# Pairing a strand and packing helices against a MULE transposase domain

An exposed β-strand asks a partner for backbone hydrogen bonds, while the aromatic and aliphatic surface beside it asks for close-fitting side chains. This site on a MULE transposase domain-containing protein from Acereae posed both problems to a 66-residue minibinder with one strand and two helices. All structures and outcomes here came from computation, and no affinity was measured.

Target: MDPRFFFRYTILEDGSLGNLFWSDAMSRCDYRYFGDVISFDSTYRTNSYHRPLVIFVGVNNHTKTTIFGFGLLVDETVDTYTWILQTFLQAIHGKCPISVVTDGDKAMSKAIRLVMPTAVRRLCSWHLERNVQTNVGDSGFTQAYTHLMLTYMTELEFESEWLKVIDRFGLQHNE

Starting binder, the initial lead: RRRRRIVREVEGYADPGSGVEDSDAVRRLIVLLNELQEFFVRNGDDDESIDRPIDSIVEFIEILSN

Modelled complex:
Amino acid sequence: MDPRFFFRYTILEDGSLGNLFWSDAMSRCDYRYFGDVISFDSTYRTNSYHRPLVIFVGVNNHTKTTIFGFGLLVDETVDTYTWILQTFLQAIHGKCPISVVTDGDKAMSKAIRLVMPTAVRRLCSWHLERNVQTNVGDSGFTQAYTHLMLTYMTELEFESEWLKVIDRFGLQHNE
Amino acid sequence: RRRRRIVREVEGYADPGSGVEDSDAVRRLIVLLNELQEFFVRNGDDDESIDRPIDSIVEFIEILSN
Repeated sequence: MDPRFFFRYTILEDGSLGNLFWSDAMSRCDYRYFGDVISFDSTYRTNSYHRPLVIFVGVNNHTKTTIFGFGLLVDETVDTYTWILQTFLQAIHGKCPISVVTDGDKAMSKAIRLVMPTAVRRLCSWHLERNVQTNVGDSGFTQAYTHLMLTYMTELEFESEWLKVIDRFGLQHNE
Repeated sequence: RRRRRIVREVEGYADPGSGVEDSDAVRRLIVLLNELQEFFVRNGDDDESIDRPIDSIVEFIEILSN
């Protein structure tokens, strides 16, 4: 396996820097073991560094987040997301993930369908995640919740596992 | 406006210290990465959750600078 730092960037017709992707050696190695489920951390996408930042993430065997790669993009179009997804697959030698967790952004969802047609797309429940984050300060809960969101499962399995997490952490709203 | 046409792509695998020779594009990239690093520093608290992005950016800058 090539343990080297991988990068790719584009140059636009006016000479300016276009899209940028990179993935360090640890990230590329981690993907081989933990890349069956990926998600996109888009925390910084909307808070305007002037360029959307997309982080490819997963969960390692200690139920902690791990990073597979970084994309700094010129915009949030289907074409740009297609570019970053194709570049990501090149960085990991074409190993398509089994499941992809996304926030429902239409351009990203379309790009995933185009580039990773075999991947199961699981919509992140933004309202669920926000509601949980406002009511629970337990880092153990956050890890369990993140693990559940990143783990491949059927819709029925997801509902069952979610109820177990709620019960385990005593989060039944007594309302 | 319409300044999104890609005219060139650059890719590579780098060991520390290998150096990259496209000095103008590399200069612009280093400037952008330094700005991104500063963004993470200013928008992170003392929480270690942003240490991995920062470390990765620093490594990339070192590769590009050497």

Mutated residues always belong to the binder.

## R5->F + A25->V + F40->Q

R5 made a backbone hydrogen bond with target E13, A25 touched target I11, and F40 lay against target Y44 and L53. The mutant was predicted to bind less avidly than the starting design. It could not be placed reliably, and exchanging a packed ring for an amide was one plausible cost.

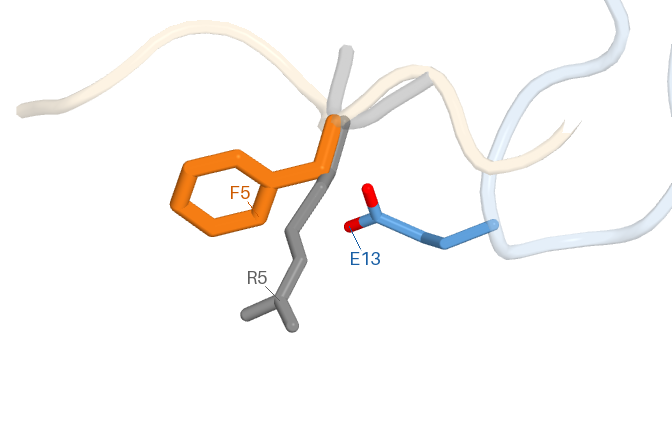
R5->F near target E13, with the old side chain gray, the new one orange and target residues blue. Only one of the repeated predictions is pictured each time, with dashes for its possible hydrogen bonds; a bond that most other predictions lack is treated as absent in the text.

## L32->F + I50->L

L32 nestled against target L17, Y49 and L72, while I50 only grazed target Y44. The variant was thought to leave the binder less able to bind. No dependable pose emerged; phenylalanine may have crowded the leucine's site.

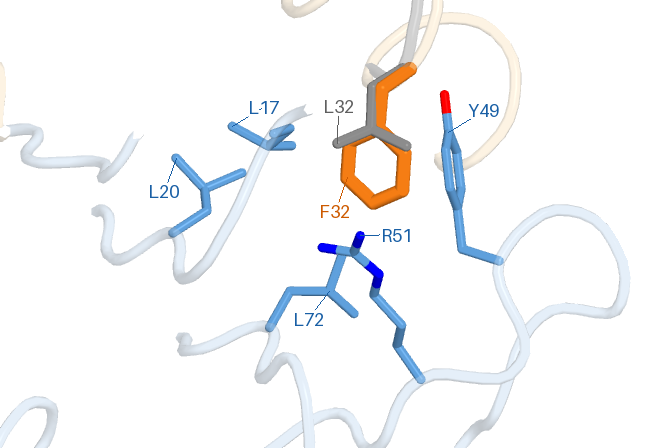
L32->F with target L17, L20, Y49, R51 and L72.

## R3->K + V10->S + L32->F

R3 had no lasting contact, V10 paired with target Y9, and L32 occupied the same hydrophobic patch. Carrying these mutations, the design was probably a weaker binder than the current lead. Its placement was uncertain. L32->F was again a suspect, but serine also favors strands less than valine does.

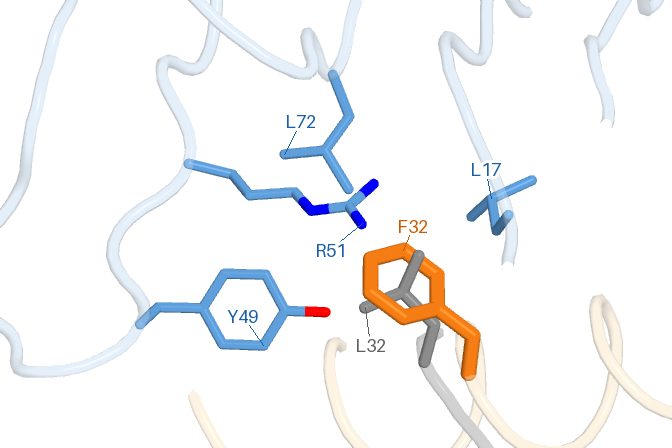
L32->F beside target L17, Y49, R51 and L72.

## Y13->Q + R28->I + F40->Y

Y13 rested on target R4, F6 and R28. Binder R28 hydrogen-bonded to the backbone of target G15, and F40 touched target Y44 and L53. The mutant was expected to bind less avidly than the current lead. The model settled on no convincing complex, perhaps because both an aromatic contact and a hydrogen-bond donor were removed.

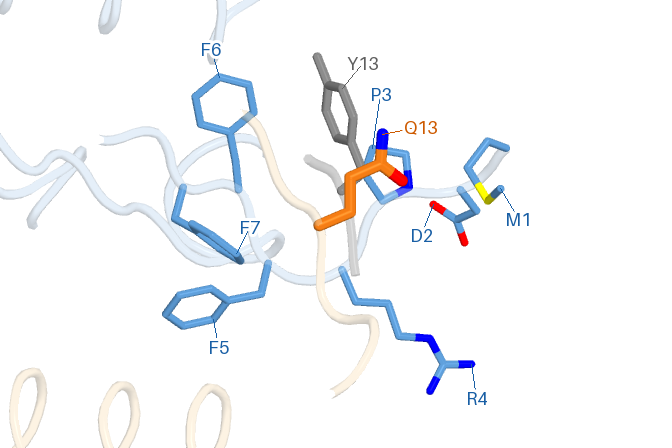
Y13->Q beside target M1 through F7.

## A14->K + L32->N + L33->K

A14 paired with the backbone of target F5, L32 covered target L17, Y49 and L72, and L33 met target W22. Modelling suggested that the variant was less able to bind. It lacked a trustworthy pose, and polar replacements for both leucines probably suited that greasy surface poorly.

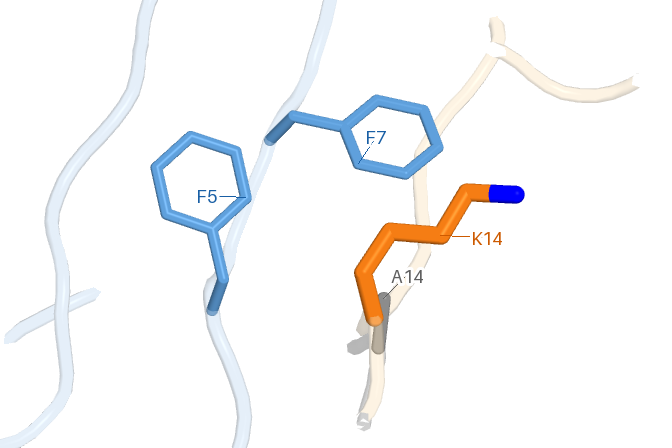
A14->K with target F5 and F7.

## V10->W + E11->Q

V10 lay against target Y9, while E11 formed a salt bridge with target R8 and a hydrogen bond with target Q90. With these mutations, the design was predicted to be a weaker binder. Its position remained unresolved; either tryptophan's bulk or the lost charge could have been responsible.

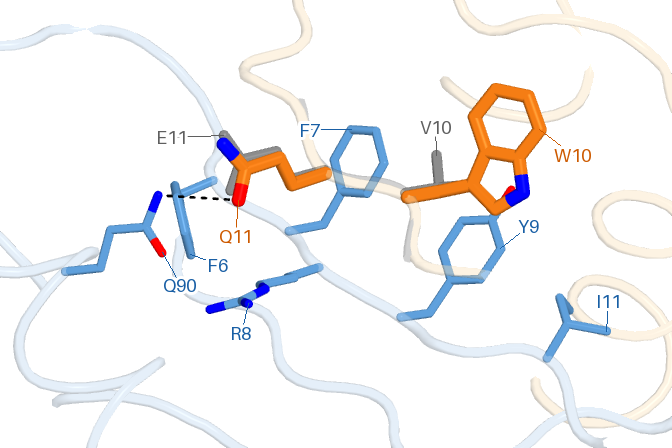
V10->W + E11->Q with target F6, R8, Y9 and Q90.

## V7->I + E11->L + A25->F

V7 paired with target I11, E11 engaged target R8 and Q90, and A25 also touched target I11. The mutant was computed to bind less avidly than the current lead. No firm pose was found. Leucine could not keep the salt bridge, and phenylalanine may not have fitted in alanine's space.

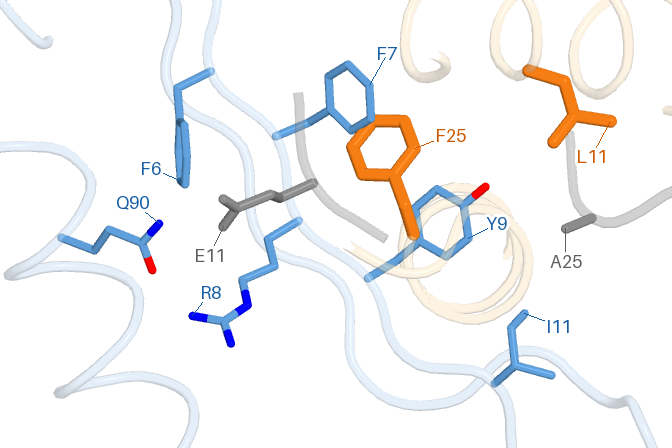
E11->L + A25->F, laid onto the earlier design's pose, with target R8, Y9, I11 and Q90.

## I6->V + V41->I + E62->Q

I6 touched target T10, whereas V41 and E62 made no consistent contact. The variant was thought to leave the binder better able to bind, and became the current lead. V6 still met target T10, I41 and Q62 stayed clear, and binder E9 added packing against target R8. These small changes did not clearly explain the gain.

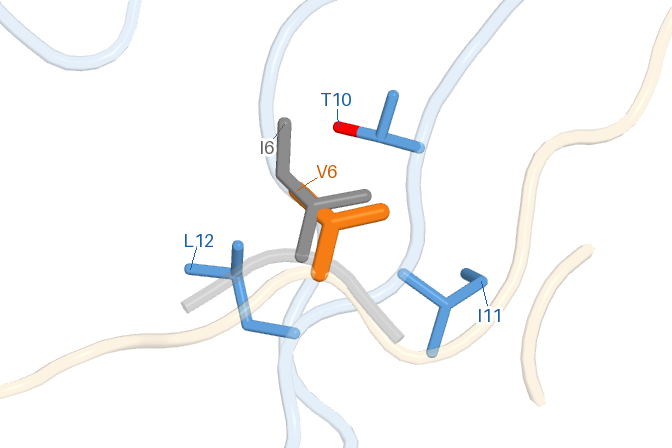
I6->V with target T10, I11 and L12.

## R8->K + I50->L

Binder R8 paired with and leaned on target I11, while I50 now had no stable contact. Carrying these mutations, the design was probably a far stronger binder, and it became the current lead.

K8 kept the arginine's contacts, L50 reached target Y44, and the pose shifted. Binder V26 and L29 gained target F7, I30 gained target F5, and F40 sat in a pocket including target I55, I67 and F70. Better hydrophobic packing plausibly outweighed lost hydrogen bonds to target Q90 and G15. Neither mutation was isolated, and I50->L had earlier accompanied a predicted loss alongside L32->F.

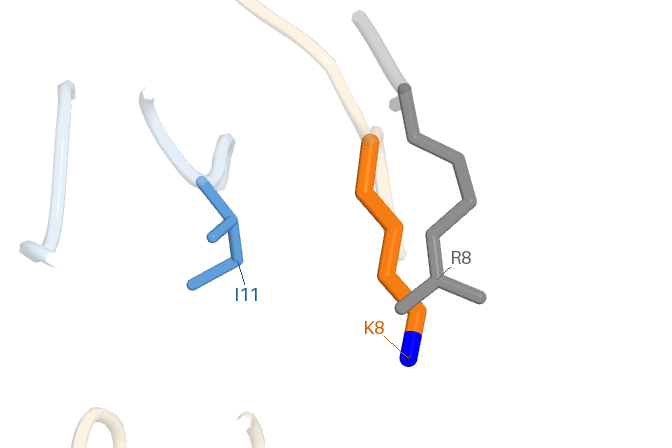
R8->K beside target I11.

## A25->P + F40->Y

A25 was now off the interface, and F40 was surrounded by target Y44, I55, I67, F70, E129 and V132. The mutant was predicted to bind far less avidly than the current lead. In a shifted pose, P25 made a backbone hydrogen bond to target Y9, and Y40 left the pocket for target H50 and R51. Binder I30 and L33 lost target F5. Proline may have distorted the first helix.

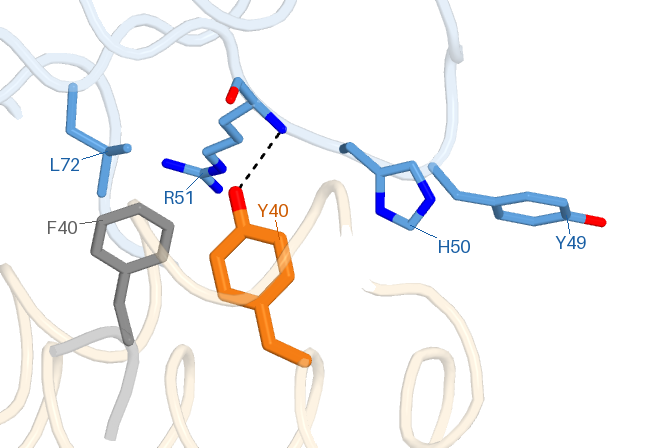
F40->Y, with the old binder laid onto the new pose, near target Y49, H50, R51 and L72.

## R28->Q + N34->T + F40->Y

Binder R28 had no regular partner, N34 brushed target F5, and F40 filled its pocket. The variant was expected to be less able to bind. The pose moved: Q28 reached target S16, L17 and Y49, T34 made no lasting contact, and Y40 touched only target Q133. Losing the pocket and the packing of V26, L29 and I30 was the likely cost.

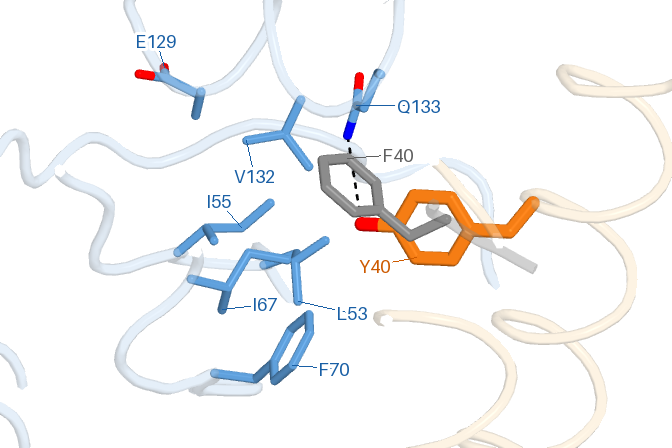
F40->Y with target I55, I67, F70, V132 and Q133.

## L29->G + L33->D + R42->L

L29 lay on target F7 and Y9, L33 lay on target F5 and W22, and R42 skimmed target Q133. With these mutations, the design was probably a far weaker binder than the current lead. G29 and L42 made no sustained contact. D33 still touched target F5 and hydrogen-bonded to target W22, but sat near target D24. Lost packing and like-charge repulsion probably both contributed.

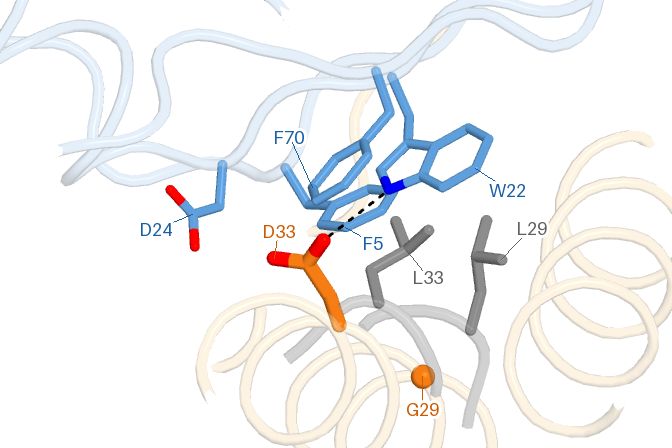
L29->G + L33->D, with the old binder laid onto the new pose, near target F5, W22, D24 and F70.

## R5->I + D45->A + S65->M

R5 now held target E13 through both backbone and salt bridge, D45 contacted target Y44 and R130, and S65 touched target I11. The mutant was computed to bind far less avidly than the current lead. No credible pose remained, possibly because two charges facing opposite charges on the target were removed together.

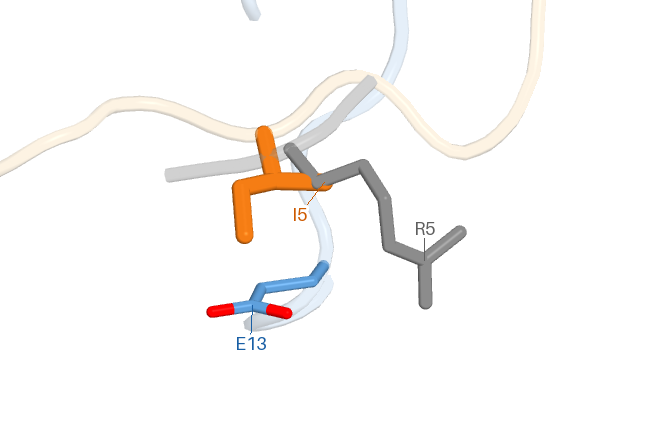
R5->I near target E13.

## V20->S + I30->V + F40->Y

V20 stood away from the target, I30 touched target F5, and F40 occupied its pocket. The variant was thought to be about as able to bind, so the current lead stayed. S20 remained clear and V30 kept target F5. Y40 stayed against target I55, I67 and F70 and hydrogen-bonded to the backbone of target E129. Tyrosine evidently could fit, so it could not simply be blamed for the earlier losses.

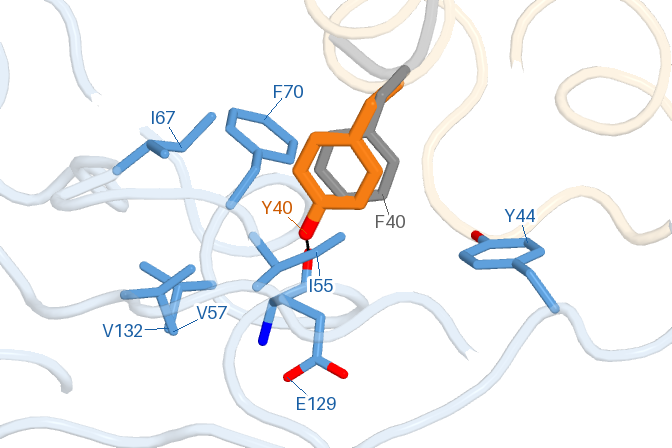
F40->Y with target Y44, I55, I67, F70, E129 and V132.

## V26->T + G44->P

V26 met target F7, and G44 made a backbone hydrogen bond to target Y44. Carrying these mutations, the design was predicted to be much the same binder as the current lead, which was retained. T26, shaped like valine, kept target F7, while P44 traded the hydrogen bond for packing on target Q133. A new salt bridge from binder D47 to target R130 may have helped compensate.

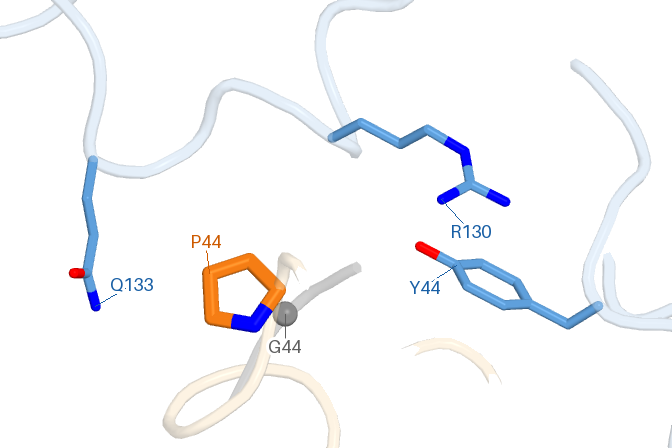
G44->P with target Y44, R130 and Q133.

## What this target wanted

The best design carried I6->V + R8->K + V41->I + I50->L + E62->Q and was predicted to bind far better than the start, with a confidently modelled interface.

Final binder: RRRRRVVKEVEGYADPGSGVEDSDAVRRLIVLLNELQEFFIRNGDDDESLDRPIDSIVEFIQILSN

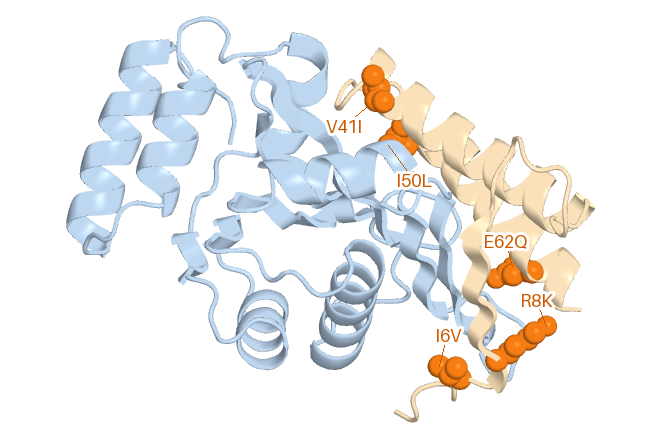
The final complex, with the target pale blue, the binder pale orange and side chains differing from the start as orange spheres.

The predictions favored a binder strand, V7 to A14, paired along target F5 to I11, with complementary charges at binder R5, E9, E11 and D45 facing target E13, R8 and R130. On the first helix, they favored hydrophobic L29, I30 and L33 over target F5, F7, Y9 and W22, and an aromatic ring at position 40 against target I55, I67 and F70. The second helix contributed nonpolar L50, V58 and I61 against target Y44, Y49 and L17, with D51, D55 and E59 hydrogen-bonding to target T46, S48 and Y49.

Although no mutation was tested alone, the predictions argued against stripping those charges, putting glycine or proline in the first helix, replacing its leucines with polar residues, or placing an acid beside target D24.